Fitting a minibinder to an Actinomycetes toxin

How do you cover a greasy patch of protein when charged side chains stand all around it? That is the problem posed by this site on the toxin component of an Actinomycetes toxin-antitoxin system. Aromatic and aliphatic groups lie close to lysines, arginines and acids, and a binder has to accommodate them all on one surface.

The target sequence, which may be a single domain of the toxin: MLTKVNKVEVKESAYKHGVSTIDLLHAVNTPIDVFPMDGYRIVIGAGTDGTLLEIGIRNQVIFHAMKARPKYLRRKR

The starting design, an 83-residue helical minibinder: MKDFSDKEKNDLVDELVEIMANPDSFLDALEVAVKALKKMSSKSRVKFFNKLFKKNPKVAKELLSVVVEIEGDPNLELVAKLN

Folding the sequences together gives this model.
């Protein structure tokens, strides 16, 4: 039985923008930025090829993944 | 929302349904929905989802699957089970 720390669940809806499981997990495990929301968070991280991704996640469940939109890249400034 | 009449509550639900039925981005839709639904009663949340399921069942299903975990509302859990 895998521990909760080592397992992330990915909802089928998270795949609708064509980000592979490998890339979204890489991004979530190596976050560049995290934006707290009300009841979930948005993680900005790189896929395996360096493409920046925005990941919607609550606890250990990923429900959204796509190429990062500029709005999340500009909030650091 | 707790100070609004029943008619005003229904109008706000209807307005939110219109906004959410054809979202440009699911994540943007989720942000709007979570902020609005947090201020609603359980009855209004259920009404919102019942109306959204009639208008765009795919969006309603995606949105409810996330919102049910955030809100922890047993009546929304029932709506999810029935749809």
């Amino acid at each position: 039985m895998l521990t909760k720390v080592n397992k992330v669940e990915v909802k089928e809806s998270a795949y609708k923008h064509g980000v592979s499981t490998i890339d979204l997990l890489h991004a979530v495990n190596t976050p560049i930025d995290v934006f707290p929301m009300d009841g979930y968070r948005i993680v900005i991280g790189a896929g395996t090829d360096g493409t920046l991704l925005e990941i919607g996640i609550r606890n250990q469940v990923i429900f959204h993944a796509m190429k990062a939109r500029p709005k999340y890249l500009r909030r650091k400034r | 929302m707790k100070d609004f009449s029943d008619k005003e509550k229904n109008d706000l639900v209807d307005e939110l349904v219109e906004i959410m039925a054809n979202p440009d981005s699911f994540l943007d839709a989720l942000e709007v929905a979570v902020k609005a639904l947090k201020k609603m009663s359980s009855k209004s949340r259920v009404k919102f989802f019942n109306k959204l399921f009639k208008k765009n069942p795919k969006v309603a299903k995606e949105l409810l699957s996330v919102v049910v975990e955030i809100e922890g509302d047993p009546n929304l859990e029932l709506v999810a089970k029935l749809n």

Every structure and outcome here is computed, so a gain or loss reflects a prediction and not a laboratory measurement.

At the start, the binder faces the target mainly with helices 2 and 4. Binder residues F26, L27, L30 and V66 gather around F63 on a target strand, while binder D28, K38 and E62 form salt bridges. Each variant makes one substitution in the running best and is compared with it.

Problem: What does F26K, in binder helix 2, do to the design?

Solution: It is computed to be unfavorable. The original phenylalanine rests against target F63, whereas the lysine variant cannot be placed reliably on the target. A flexible, charged chain is probably a poor replacement for one aromatic ring meeting another.

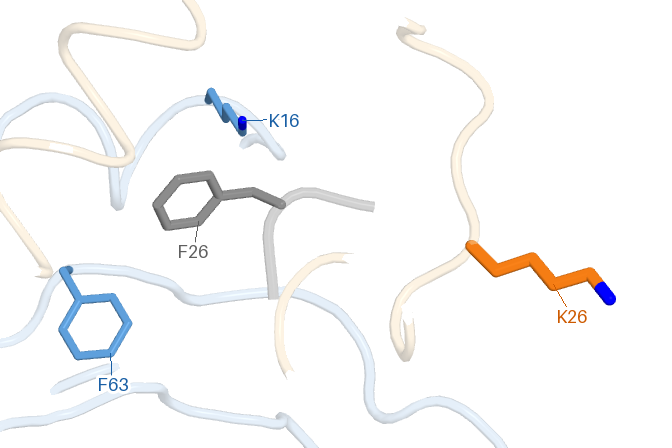
F26K is overlaid on the earlier design's pose, with the old side chain in gray, the new one in orange and target K16 and F63 in blue. The close-ups each come from a single predicted structure, whose polar contacts are dashed; the text goes by what most predictions agree on, which may be fewer bonds.

Problem: How does E69Y, in binder helix 4, fare?

Solution: This is a predicted loss. The glutamate lies against target R58 and shares a backbone hydrogen bond with it. With tyrosine, the binder's placement becomes uncertain. Removing a negative charge beside an arginine may be the cost.

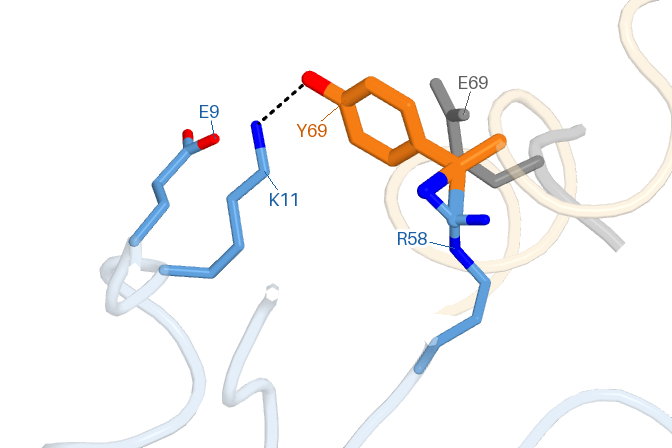
E69Y is shown with target E9, K11 and R58.

Problem: What about F26Y, which keeps an aromatic ring in helix 2?

Solution: The substitution is computed to be unfavorable. Tyrosine adds only a hydroxyl to the ring that meets target F63, yet no dependable arrangement of the complex emerges. The position may have little tolerance for added polarity or length.

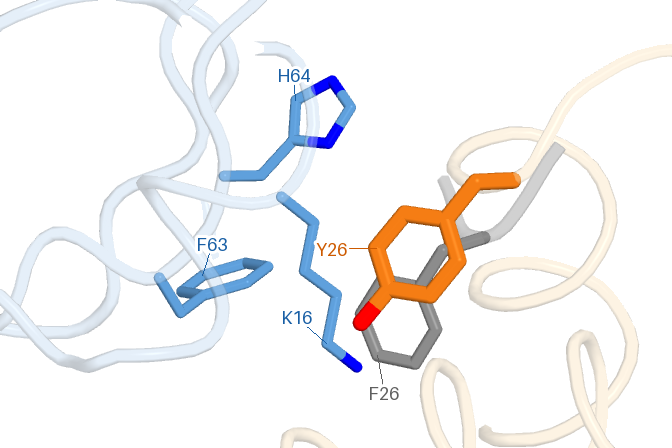
F26Y appears beside target K16, F63 and H64.

Problem: How does a small side chain do there, with F26S?

Solution: Serine gives a predicted loss. The ring that touched target F63 is gone, and the variant's position is unresolved. Lysine, tyrosine and serine differ widely in size but are all more polar than phenylalanine, which suggests a preference for a nonpolar group here.

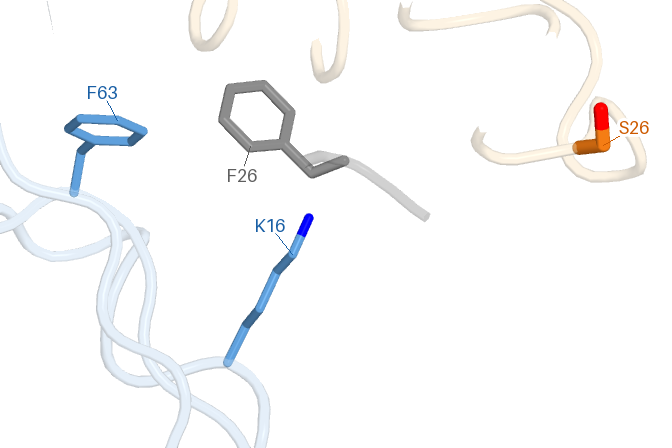
F26S is overlaid on the earlier pose, with target K16 and F63.

Problem: What happens one step along helix 2, with L27K?

Solution: The result is a predicted loss. The leucine nestles among target I42, F63 and H64, all on strands, and the lysine variant has no trustworthy docking. A likely reason is the expense of stripping water from a charge to fit it into this largely nonpolar spot.

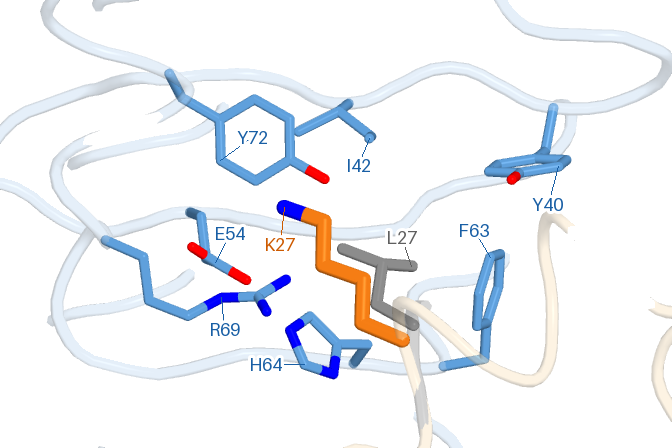
L27K is overlaid on the earlier pose, among target residues including I42, E54, F63 and H64.

Problem: What is the effect of K38Y, farther along helix 2?

Solution: It is computed to be unfavorable. Binder K38 forms a salt bridge with D38 in a target loop, and with tyrosine the model cannot settle on a complex. A neutral ring cannot supply that charge pairing, which plausibly helps position the helix.

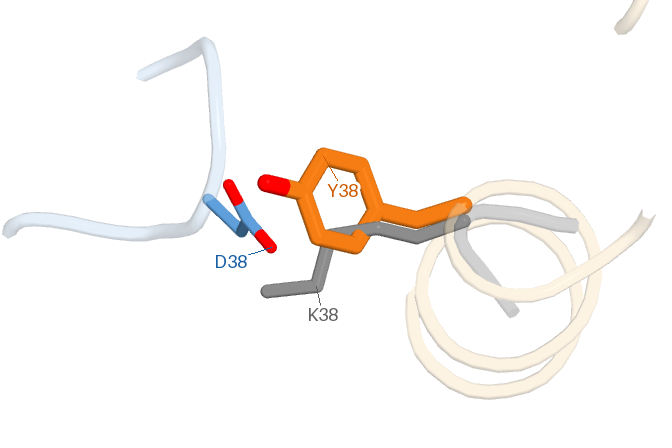
K38Y is overlaid on the earlier pose, next to target D38.

Problem: How does the loop before helix 2 respond to S25W?

Solution: Tryptophan brings a predicted loss, so the starting design remains the running best. The serine hydrogen bonds to target R69, while the variant's contacts are too uncertain to read. Either the missing hydroxyl or the much greater bulk could be responsible.

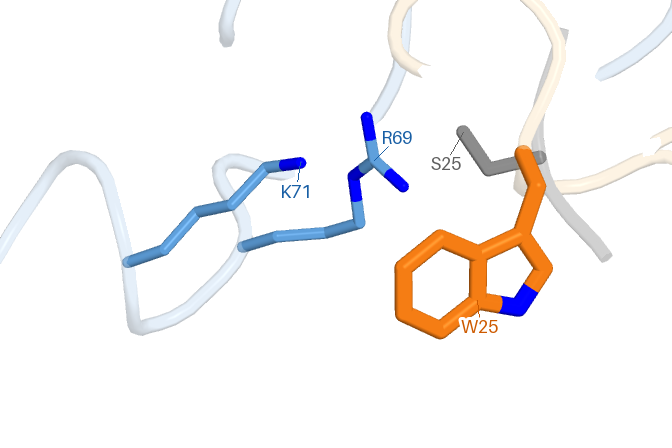
S25W is shown with target R69 and K71.

Problem: What does D24Y do in the same loop?

Solution: It produces a large predicted gain and is carried forward in the new running best. The aspartate has no lasting contact with the target, but the tyrosine lies against target H17 and M66. Its neighbors engage too: binder P23 gains a backbone hydrogen bond to target H17, binder F26 reaches target H64, and binder L27 reaches target E54. A broad ring suits both histidine and methionine, and it seems to extend the interface while seating the adjoining helix more closely.

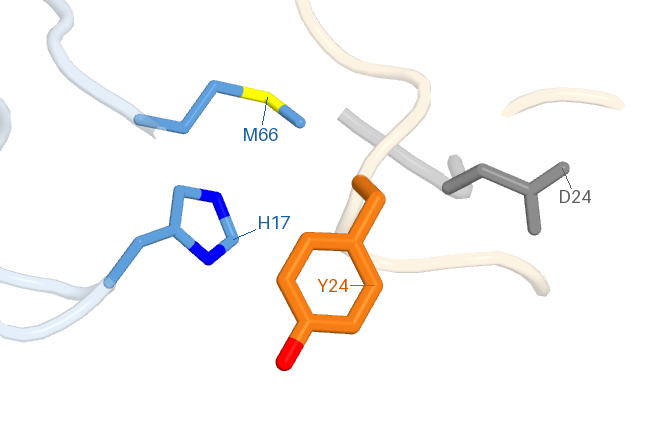
D24Y is shown with target H17 and M66, with the old binder overlaid on the new pose.

Problem: What comes of V34N, a polar substitution in helix 2?

Solution: The prediction is essentially unchanged, and valine stays. Valine touches target D38, whereas asparagine hydrogen bonds to that residue's backbone. Elsewhere, binder I70 loses contact with target G39. The new bond may simply offset the lost packing and the cost of taking an amide out of water.

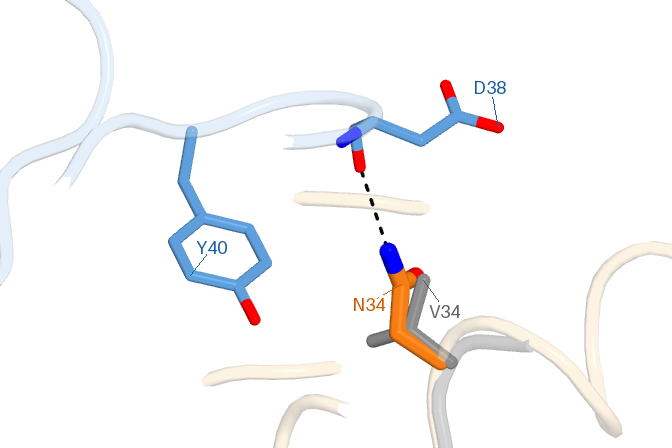
V34N appears with target D38 and Y40.

Problem: How does E31L, a nonpolar substitution in helix 2, turn out?

Solution: It is computed to be strongly unfavorable. The glutamate lies against target M37, and the leucine variant cannot be positioned with any certainty. That contact does not explain the loss, since leucine ordinarily suits methionine. One possibility is that the acid complements nearby target K71.

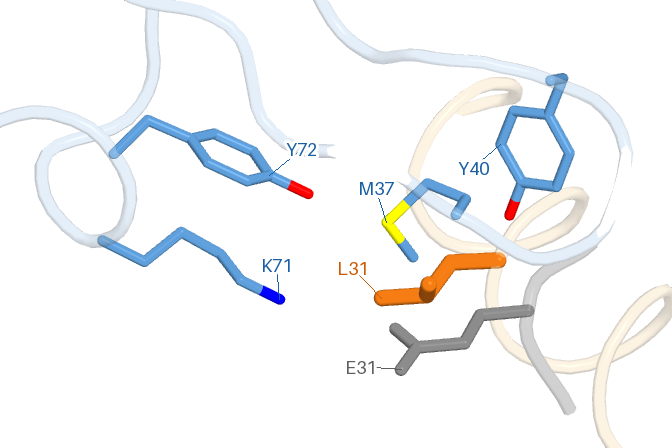
E31L is overlaid on the earlier pose, with target M37, Y40, K71 and Y72.

Problem: What does K9L do in binder helix 1?

Solution: It is computed to be favorable and joins D24Y in the running best. Neither lysine nor leucine makes sustained contact with the target, so the interface offers no explanation. Leucine might stabilize the binder's own fold.

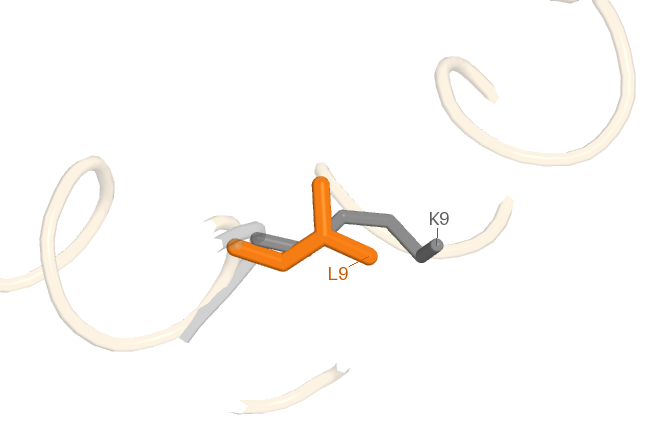
K9L is shown with no target residue close enough to draw.

Problem: Back in the loop, what is the effect of S25A?

Solution: The substitution is computed to be neutral and is not kept. In the running best, the serine only grazes target R69, and alanine does the same. The hydroxyl therefore looks dispensable. That points to bulk as the trouble with tryptophan, although S25W was made in a design without Y24.

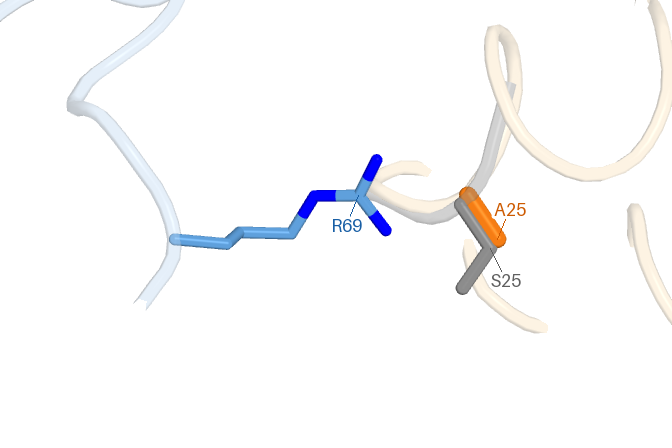
S25A appears beside target R69.

Problem: How does an acid fare in helix 2, with L27E?

Solution: The predicted loss is large. Leucine contacts target I42, E54, F63 and H64. Glutamate still touches I42 and H64, and adds packing with target Y40, hydrogen bonds to Y40 and Y72, and salt bridges to R69 and K71. Binder E31 also gains a salt bridge to target K71, and binder I70 a backbone hydrogen bond to target R58.

However, the new acid leaves target F63 and sits near the like charge of target E54, while binder F26 loses both target F63 and H64. Together with L27K, this suggests that the position needs a nonpolar side chain, and that added polar contacts do not repay the disrupted packing.

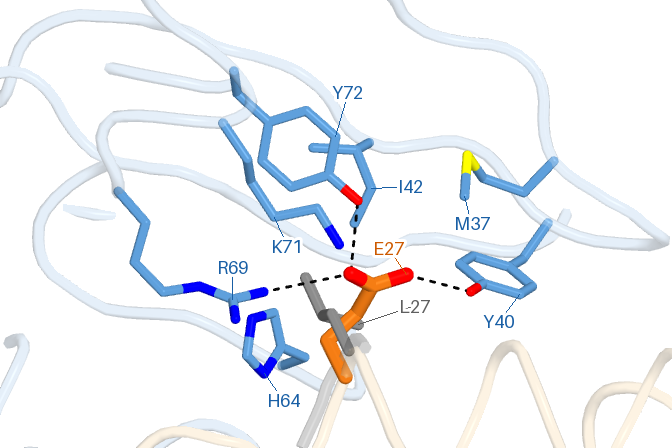
L27E is shown among target residues including Y40, I42, H64, R69, K71 and Y72.

Problem: What happens with F48L, in binder helix 3?

Solution: There is no appreciable predicted change, and phenylalanine is retained. Neither side chain engages the target consistently, and the binder appears to accept either hydrophobic residue here.

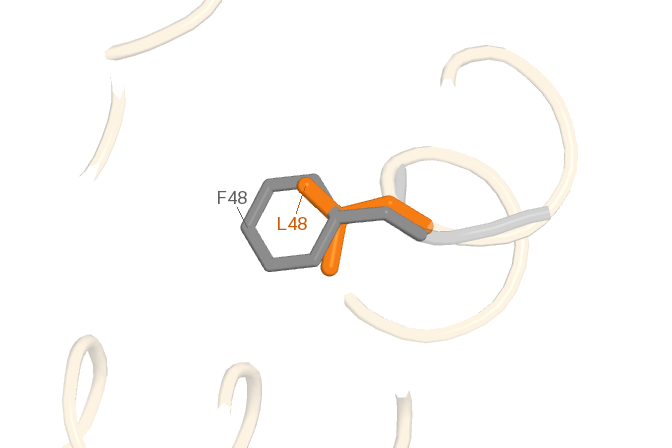
F48L is shown with no target residue in drawing range.

Problem: What does P23N do in the loop before helix 2?

Solution: It is computed to be strongly unfavorable. Proline makes a backbone hydrogen bond to target H17, while asparagine holds no regular contact. Binder Y24 also comes away from target H17 and M66, and binder F26 from target H64, although binder S25 now touches and hydrogen bonds to target R69. Proline restricts backbone motion, so it probably holds the loop in the shape that presents Y24.

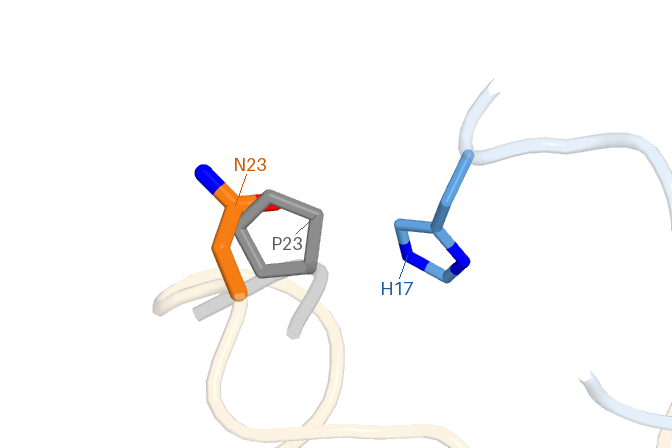
P23N appears with target H17.

Problem: How does a charge reversal in helix 4, E69R, play out?

Solution: It leads to a large predicted loss. In the running best, binder E69 has a salt bridge to target K11 and a backbone hydrogen bond to target R58. Arginine keeps that hydrogen bond, leans on R58 and pairs with target E9, while binder Y24 gains a backbone hydrogen bond to the target's own R69. But the new positive charge sits close to target K11 and R58, and repulsion likely outweighs the additions. A preference for an acid would also explain E69Y.

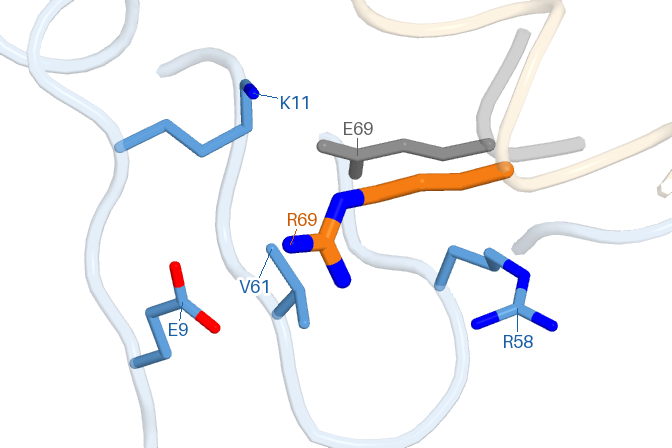
E69R is shown with target E9, K11, R58 and V61.

Problem: What about I70H, next door in helix 4?

Solution: Histidine is computed to be unfavorable. Isoleucine fits against target G39, Y40 and R58, and histidine keeps G39 and R58 but loses Y40. The flat, more polar ring may match this loop less well than a branched hydrocarbon does.

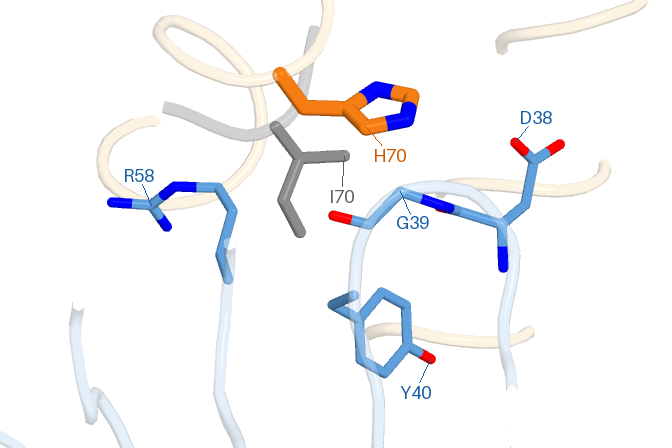
I70H appears with target D38, G39, Y40 and R58.

Problem: What is the effect of L37A, which shortens a side chain in helix 2?

Solution: This is a predicted gain, and the variant becomes the running best. Neither leucine nor alanine is in steady contact with the target, and binder I70 ceases to touch target R58. The contacts do not account for the gain, though a smaller residue might let the binder's helices settle differently.

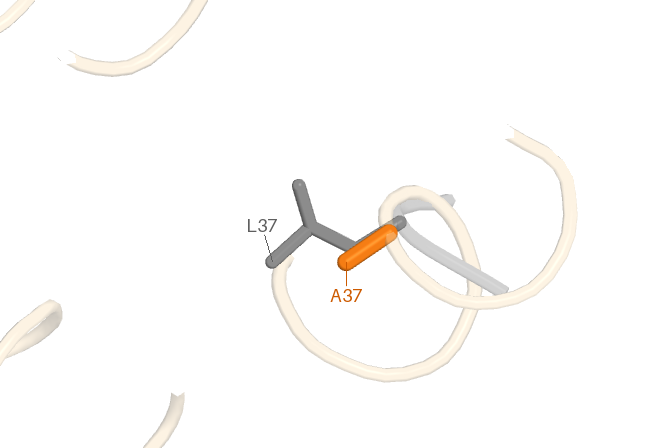
L37A is shown with no target residue near enough to draw.

The overall best design carries K9L, D24Y and L37A. It is a large predicted gain over the start, and its interface is modelled with confidence.

Its sequence: MKDFSDKELNDLVDELVEIMANPYSFLDALEVAVKAAKKMSSKSRVKFFNKLFKKNPKVAKELLSVVVEIEGDPNLELVAKLN

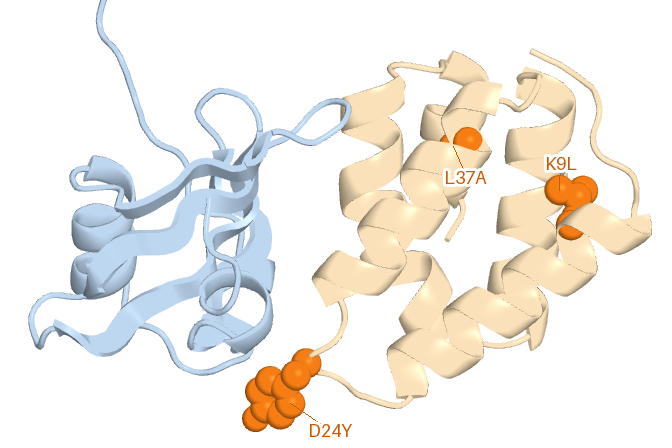
The whole final complex is shown with the target in pale blue, the binder in pale orange and the K9L, D24Y and L37A side chains as orange spheres.

So what does this target want? The predictions favor a nonpolar center, with binder F26, L27, L30 and V66 around target F63, and binder I70 against target G39 and Y40. Beside that center, they favor tyrosine at binder position 24 to cover target H17 and M66, with proline before it and a small residue after it. Away from the interface, binder L9 and A37 are favored for reasons that remain unclear.

Around the edge, the predictions favor complementary charges: binder K38 for target D38, and binder E69 near target K11 and R58. Glutamate is also strongly preferred to leucine at binder position 31. Binder D28 pairs with target R69 and K71, and binder E62 with target K16, although these two, like L30 and V66, are not tested by substitution. The changes to avoid are polar or charged replacements at binder positions 26, 27 and 70, bulk at 25, loss of the proline at 23, and removal of the original charges at 31, 38 and 69.